# Editing a minibinder against a Papaver Bet v I/major latex protein

The target is a Bet v I/Major latex protein domain-containing protein from Papaver.

Target sequence: MAQIHKVEGQFVAKSHADKLYNMITHGAPTLPKYVPQLVRKCQVLPEEGEIRLGSIYVWDYAVGATEGILSTVRTKNKITAVDHKNMSITYTVFEGYLTVDYPSFDINIDVTPIHGGGSDKSMVKWSFKYEKENEHVPTPTSFIKFFEAFFKELDAKMLEHES

Starting binder: NEEILRIAREFAEDAQAELGDPEGPAVVYQIFTEGMLEALENGKSLEEVSREFPEAFEQKIERVRRRR

Modelled complex:
Amino acid sequence: MAQIHKVEGQFVAKSHADKLYNMITHGAPTLPKYVPQLVRKCQVLPEEGEIRLGSIYVWDYAVGATEGILSTVRTKNKITAVDHKNMSITYTVFEGYLTVDYPSFDINIDVTPIHGGGSDKSMVKWSFKYEKENEHVPTPTSFIKFFEAFFKELDAKMLEHES
Amino acid sequence: NEEILRIAREFAEDAQAELGDPEGPAVVYQIFTEGMLEALENGKSLEEVSREFPEAFEQKIERVRRRR
Repeated sequence: MAQIHKVEGQFVAKSHADKLYNMITHGAPTLPKYVPQLVRKCQVLPEEGEIRLGSIYVWDYAVGATEGILSTVRTKNKITAVDHKNMSITYTVFEGYLTVDYPSFDINIDVTPIHGGGSDKSMVKWSFKYEKENEHVPTPTSFIKFFEAFFKELDAKMLEHES
Repeated sequence: NEEILRIAREFAEDAQAELGDPEGPAVVYQIFTEGMLEALENGKSLEEVSREFPEAFEQKIERVRRRR
């Protein structure tokens, strides 16, 4: 019987929650302008209309860049759950190298505002839920490191543009 | 750690030949290395890893062929 695995992480961002959420959802095609060493290309299909259930993201991103290994991979992810009011979105990976090793792979991202202290910070929580094709398939450490680097770098670049 | 890297390089080269993607070897190398290292951290011996992972790699390549 297949076992569902989960990993999760978080990042305290200095950017406002709604700006960060909008950048990673509606603004995702512009991400290569902000973090080109991590996100090489992003396309949303259909190209017009709201980001909603069933929307498809096509990503070209760098894996292993933080270890000095640069390899661009492509994935296609479908939105399978979304709540824009609460800034929560779930992607299911349905095409790309991940699908060889992980027959199911879901990515959830929640962005929530952090109030208090006179600062408009935000909390980004992200998680992967996945099945492994077999016992030799690893925890997806390279993609965990990619997510950690991505949010950190994006937050920094967004703050630079606000100045 | 040198033996794991050698095994991973050999399989990355084989994956290049099978997949035809010029960037595929790096991804295969990284994932395969991560798998072997995780197995060692979970208590498998180097002997067990060296025996089990070549067969796991062959099964992975066969799955890739069937998806094409």

All structures and binding effects described here come from computation, and none has been observed in an experiment.

## Helices 2 and 3, near target H136 and D101

Round 1 tries G35L in the binder's helix 2, where the glycine only grazes target H136 and P138. Probably, G35L leaves the binder holding the target less tightly. The variant cannot be placed on the target with confidence. Glycine has no side chain and lets a helix lie close to another surface, so a likely explanation is that leucine needs room that isn't there. The starting design remains the parent, the best design so far and the one the next edit is made on.

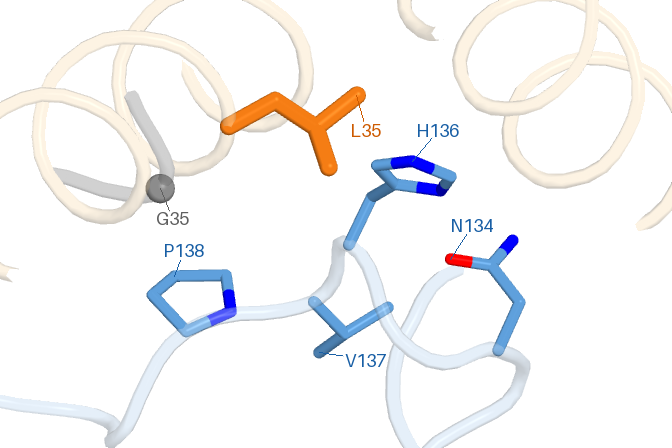
G35L, overlaid on the parent's pose near target H136 and P138, with the old side chain gray, the new one orange and target residues blue. The close-ups each come from a single predicted structure, whose polar contacts are dashed; the text goes by what most predictions agree on, which may be fewer bonds.

Round 2 makes K60Y in helix 3. The lysine lies against target V100 and D101 and forms a salt bridge with D101. Under K60Y, the predicted affinity moves sharply upward. Y60 rests on the same residues, without the salt bridge. Elsewhere, binder K44 gains a salt bridge to target E135, while binder R63 loses its bridge to E133 and binder R67 its hydrogen bond to T99. A broad, rigid ring may cover the V100 patch better than a flexible lysine does, and that could outweigh the lost charge pairs. K60Y is carried forward.

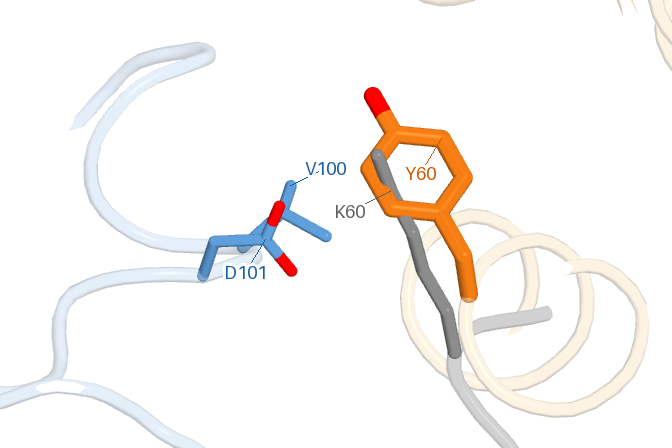
K60Y beside target V100 and D101.

## Helix 1 and the target's K132 to T139 stretch

Round 3 is L5N, at a helix 1 position with no lasting contact with the target. Binding affinity following L5N is predicted to be higher. N5 makes no steady contact either, so the contacts don't explain the gain. The edit joins the parent.

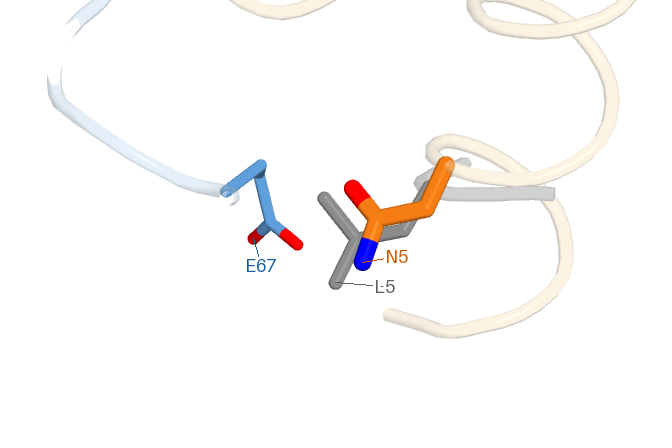
L5N, with target E67 nearby.

Round 4 combines R9K/E38Q/E52F/A56S. Binder R9 has no steady partner. E38 forms a salt bridge with target K132, leans on P138 and hydrogen bonds to both the backbone and side chain of T139. E52 hydrogen bonds to target H136 while sitting near the like-charged E135, and A56 also touches H136.

The combination is a large predicted loss for binding, and no reliable complex emerges. Glutamine cannot supply the charge that pairs with K132, and the surface facing H136 changes as well. Either could matter, but the edits arrive together and none can take the blame alone. The parent stays.

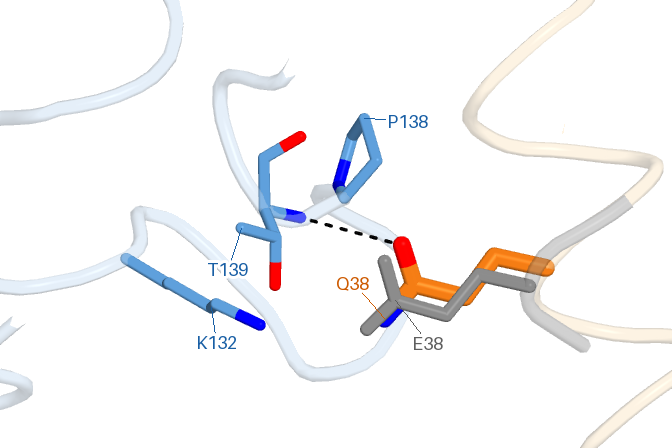
E38Q with target K132, P138 and T139.

Round 5 tests E10R, reversing the charge of a helix 1 residue that has no regular contact with the target. Probably, E10R leaves the binder gripping the target more tightly. R10 finds no partner on the target either. An effect on the binder's own helix or overall charge is conceivable, though no contact shows it. E10R is kept.

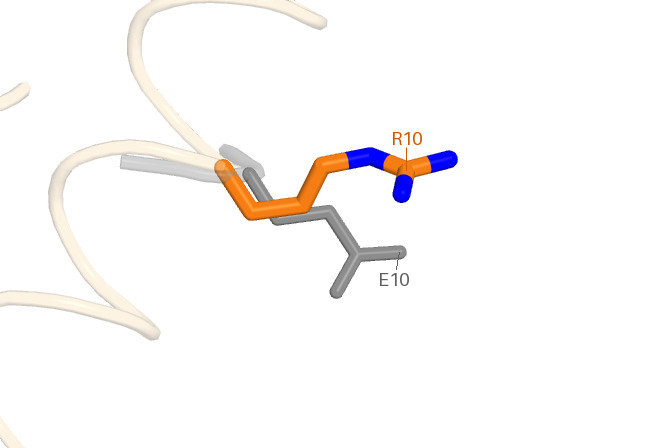
E10R, with no target residue close enough to draw.

Round 6 makes K44H in a binder loop. The lysine, which reached target E135 in round 2, only brushes it in the current parent. Under K44H, the computed affinity falls steeply. H44 has no steady contact with the target. Histidine is shorter and mostly neutral, so it may give up an attraction to this acidic spot, although so faint a contact hardly accounts for so large a drop. K44 stays.

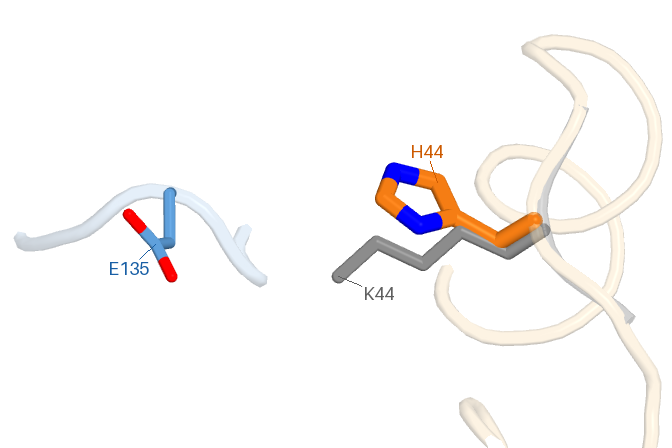
K44H near target E135.

## Helix 2, near target S142 and Y97

Round 7 is Q30E, at a helix 2 glutamine that rests against target S142. Predicted affinity following Q30E turns out about the same. E30 keeps the S142 contact and adds a hydrogen bond to the backbone of target G64. A new hydrogen bond need not pay off, perhaps because a charged group must shed water to make it. The edit is not adopted here.

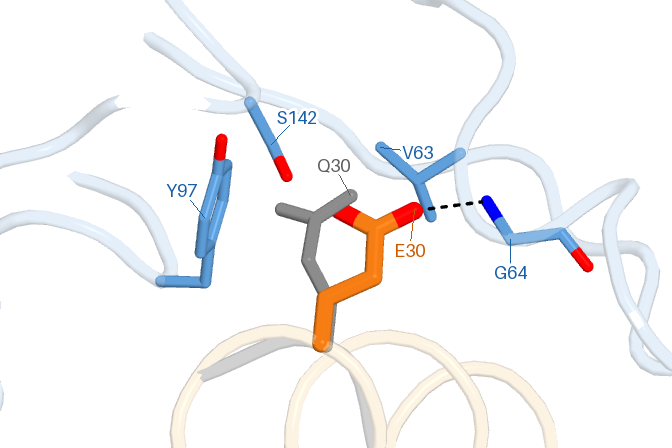
Q30E among target V63, G64, Y97 and S142.

Round 8 tries that edit within a set, I7L/G24V/Q30E/F57L. Of the old binder residues, only Q30 has a steady target contact, with S142. The set is a gain for binding in the prediction.

V24 now lies against target Y97, and binder D21 and E23 also meet that ring, with D21 hydrogen bonding to it. E30 touches target V63 and S142 and bonds to the G64 backbone. L7 and L57 make no steady target contact. Since Q30E was neutral alone, the new nonpolar contact between V24 and Y97 is an appealing explanation, but it is never tested separately, and changes inside the binder could contribute. All four edits enter the parent.

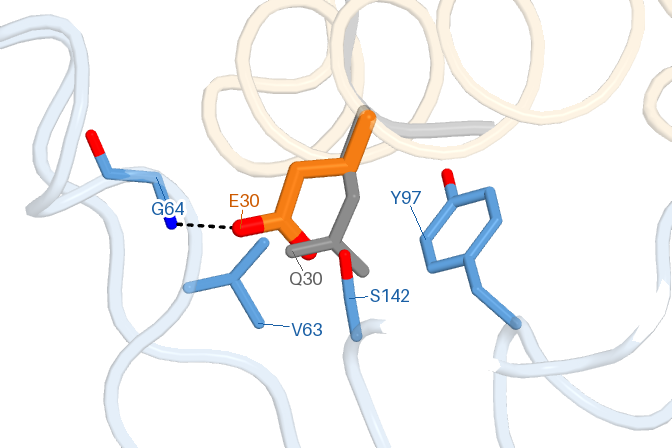
Q30E, one edit of the set, with target V63, G64, Y97 and S142.

## Target K132, T139 and H136

Round 9 makes E38M alone, replacing the binder glutamate that engages target K132, P138 and T139. Probably, E38M leaves the binder attached far less tightly. M38 still lies on P138, but the salt bridge and the hydrogen bonds to T139 are gone. Methionine offers similar reach without a carboxylate, so this is good evidence that the charged, hydrogen-bonding tip is what the site favors. It also makes E38Q a stronger suspect in round 4. E38 is retained.

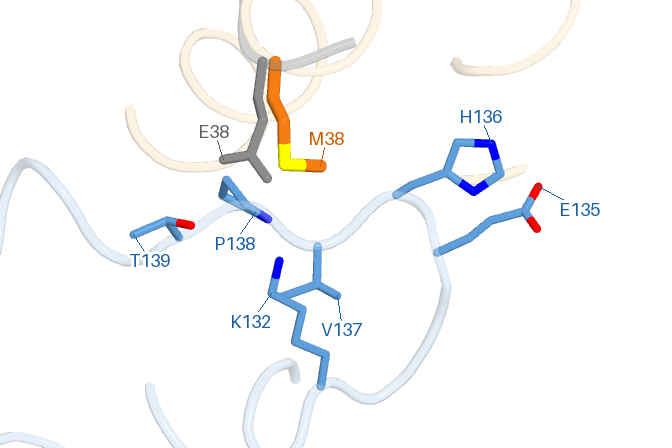
E38M beside target K132, P138 and T139.

Round 10 tests F53K in helix 3, where the phenylalanine sits against target H136. Under F53K, the modelled affinity moves far downward. The variant has no dependable bound arrangement, so its contacts can't be read. Lysine likely makes a poor substitute for a nonpolar ring against the histidine, and it may also disturb how the binder's helices fit together. The parent keeps F53.

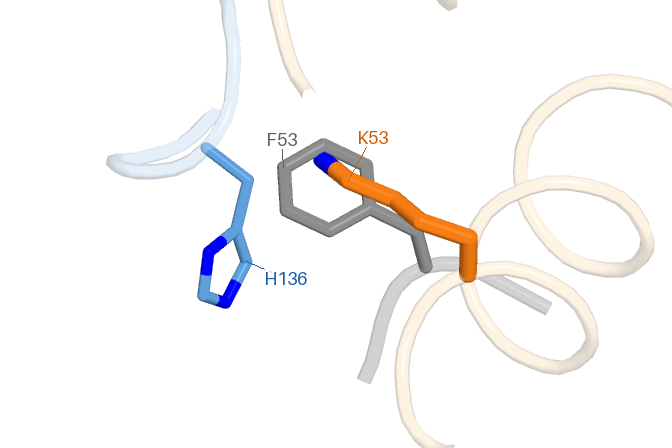
F53K next to target H136.

## Along the binder's contact face

Round 11 combines E30D/Y60I/R63I/R67T. Binder E30 touches target V63, G64 and S142, and Y60 covers V100 and D101. R63 hydrogen bonds to the V100 backbone, pairs with D101 and touches E133, while R67 leans on V100.

Binding affinity following these edits is computed to be much lower, and the binder's position on the target becomes uncertain. The helix 3 replacements are all shorter and branched at the beta carbon, which tends to suit helices less well. They plausibly uncover V100, and they remove the charge facing D101, but their shares can't be separated from each other or from E30D. None is kept.

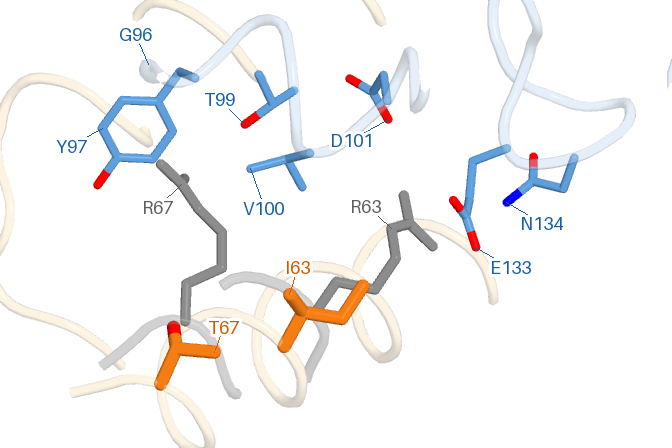
R63I and R67T, overlaid on the parent's pose near target V100, D101 and E133.

Round 12 tries R9L/V24L/E34R/E38L. In this parent, binder R9 hydrogen bonds to the backbone of target E67, and V24 touches Y97. E34 lies along target P138, T141 and S142, hydrogen bonding to the backbone and side chain of S142. E38 holds K132 and T139.

This set is predicted to be a heavy loss for binding, with no trustworthy placement on the target. Given round 9, losing the E38 carboxylate could be enough. Arginine at 34 also puts a hydrogen bond donor where an acceptor was, though its own cost is unknown. The parent is unchanged.

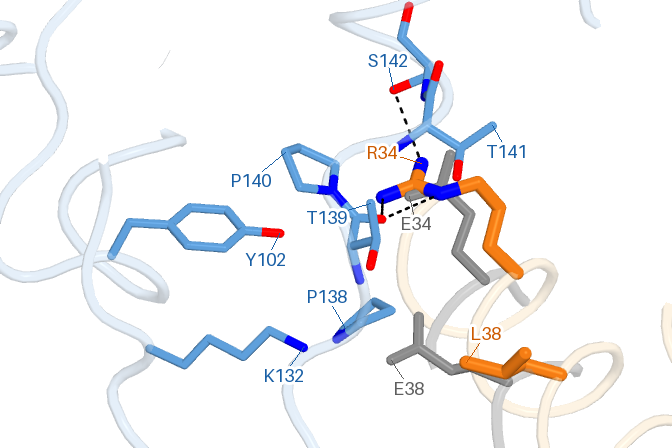
E34R and E38L with target K132, P138, T139, T141 and S142.

Round 13 is A56L, enlarging a small helix 3 residue that touches target H136. Probably, A56L leaves the binder binding the target less tightly. L56 still meets H136, and binder V27 and I31 pick up contacts with target V73 and Y102. However, binder E38 loses its hydrogen bond to the T139 side chain, and E52 loses its bond to H136 while moving away from E135. The extra bulk seems to shift the binder at the expense of these polar contacts. A56 stays.

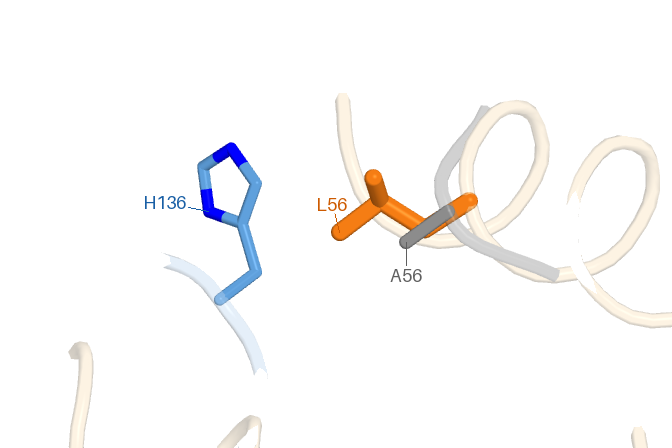
A56L against target H136.

Round 14 combines E34I/E38H/Q59N/R63Y. Binder E34 bonds to target S142, E38 to K132 and T139, and R63 to V100 and D101, whereas Q59 just skims N134. Under this set, the expected affinity drops a long way. No convincing complex is found. Much of the polar network is removed at once, which is a plausible cause, and since E38 is included the result says little about the other positions individually. The set is discarded.

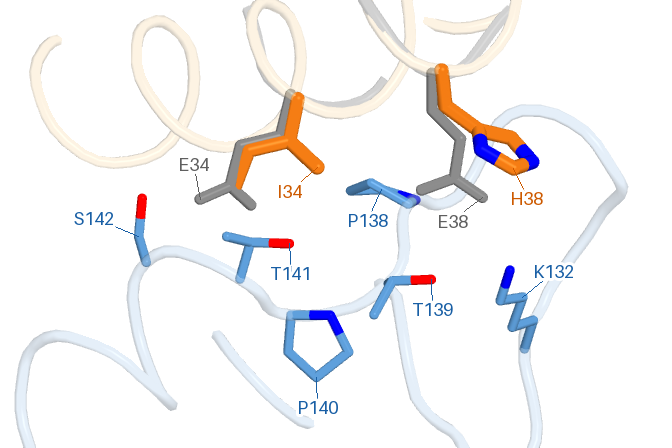
E34I and E38H, overlaid on the parent's pose near target K132, P138, T139 and S142.

## The start of helix 2 and target V63 to I69

Round 15 makes P25A near the start of helix 2, where the proline has only a glancing contact with target I69. Binding affinity following P25A is predicted to be essentially unchanged. A25 touches I69 just as lightly, while binder D21 and E23 lose their contacts with target Y97. That suggests those contacts, picked up in round 8, are not crucial. The parent retains P25.

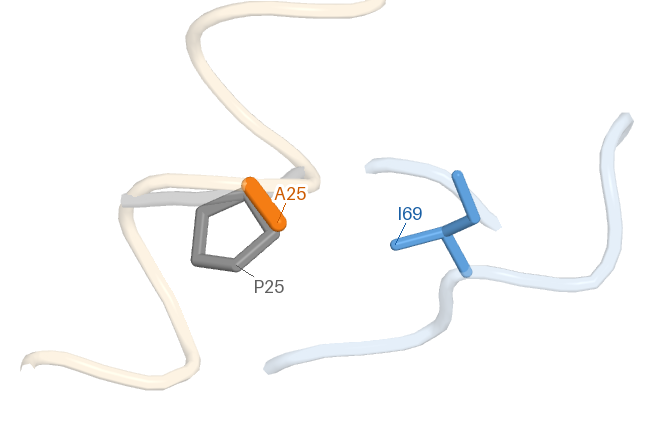
P25A near target I69.

Round 16 tests D21N/E34L/F53P/Y60F. Binder D21 touches and hydrogen bonds to target Y97, E34 bonds to S142, F53 rests on H136, and Y60 lies over V100 and D101. Together, the edits are a major computed loss for binding, and the bound arrangement is unresolved. Proline within helix 3 could distort it, besides removing the ring that meets H136, and leucine cannot make the hydrogen bonds of E34. With such changes alongside, the round can't tell us whether Y60 needs its hydroxyl. Nothing is carried forward.

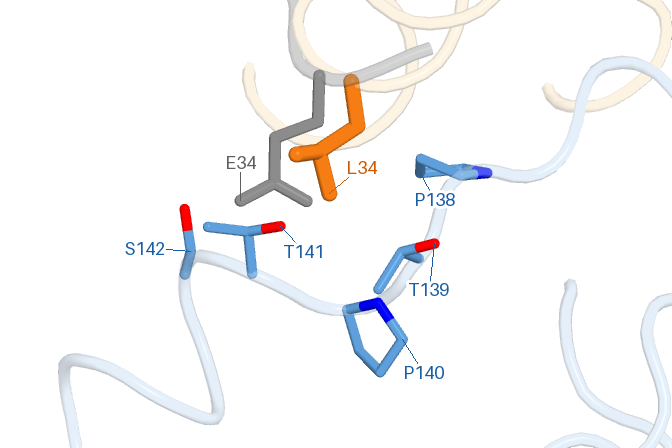
E34L, overlaid on the parent's pose near target P138, T141 and S142.

Round 17 is E30R, reversing the charge of the binder residue that touches target V63 and S142 and bonds to the G64 backbone. Probably, E30R leaves the binder holding the target about as tightly. R30 keeps the V63 and S142 contacts but loses the hydrogen bond, and binder R63 gains contact with target V100. Glutamine, glutamate and arginine all perform similarly here, so neither charge nor the G64 bond appears to matter much. The shorter aspartate appears only in a combination and can't be judged. E30 remains.

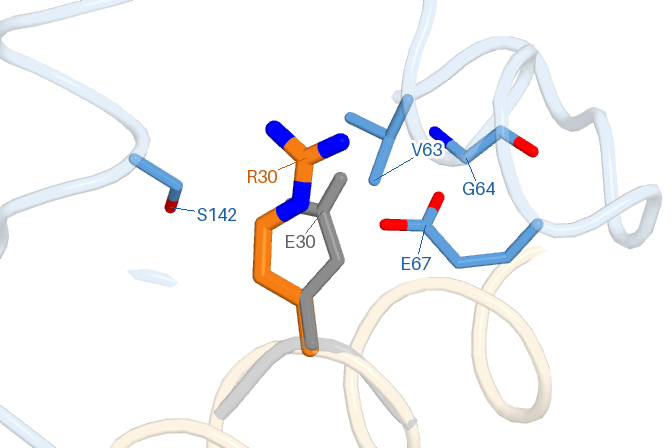
E30R among target V63, G64, E67 and S142.

## What this target wants from a binder

The best design is the one from round 8, carrying L5N/I7L/E10R/G24V/Q30E/F57L/K60Y. It is predicted to bind far better than the start, and its modelled interface is a confident one.

Final binder: NEEINRLARRFAEDAQAELGDPEVPAVVYEIFTEGMLEALENGKSLEEVSREFPEALEQYIERVRRRR

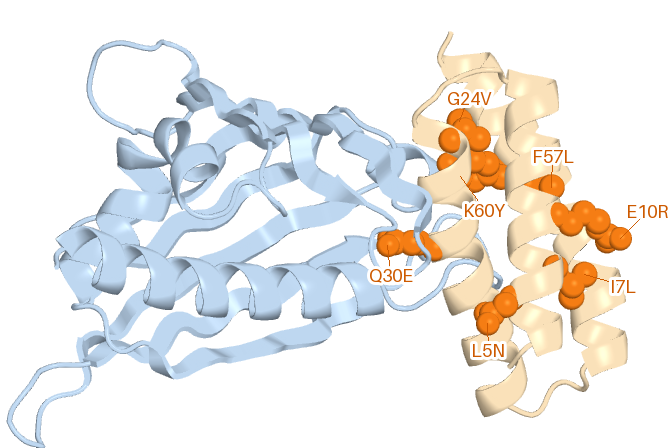
The whole final complex, with the target pale blue, the binder pale orange and side chains that differ from the start as orange spheres.

The predictions favor a glutamate at binder position 38 to engage target K132 and T139, and every variant that replaces it fares much worse. They favor tyrosine over lysine at 60, covering V100 and D101, phenylalanine at 53 against H136, and lysine over histidine at 44 near E135. Binder E34, bonded to S142, and R63, paired with D101, look worth keeping too, although they are only changed in combinations.

Around that center, the models support valine at binder position 24 against target Y97, with the caveat that it arrived in a set. Position 30 accepts long polar side chains of either charge, and 25 accepts alanine. N5 and R10 help in the predictions without any steady target contact to explain why.

The predictions argue against adding bulk at binder G35 and A56, which both face target H136, against putting a charge in place of F53, and against trading the polar contacts of E38 for nonpolar contact alone.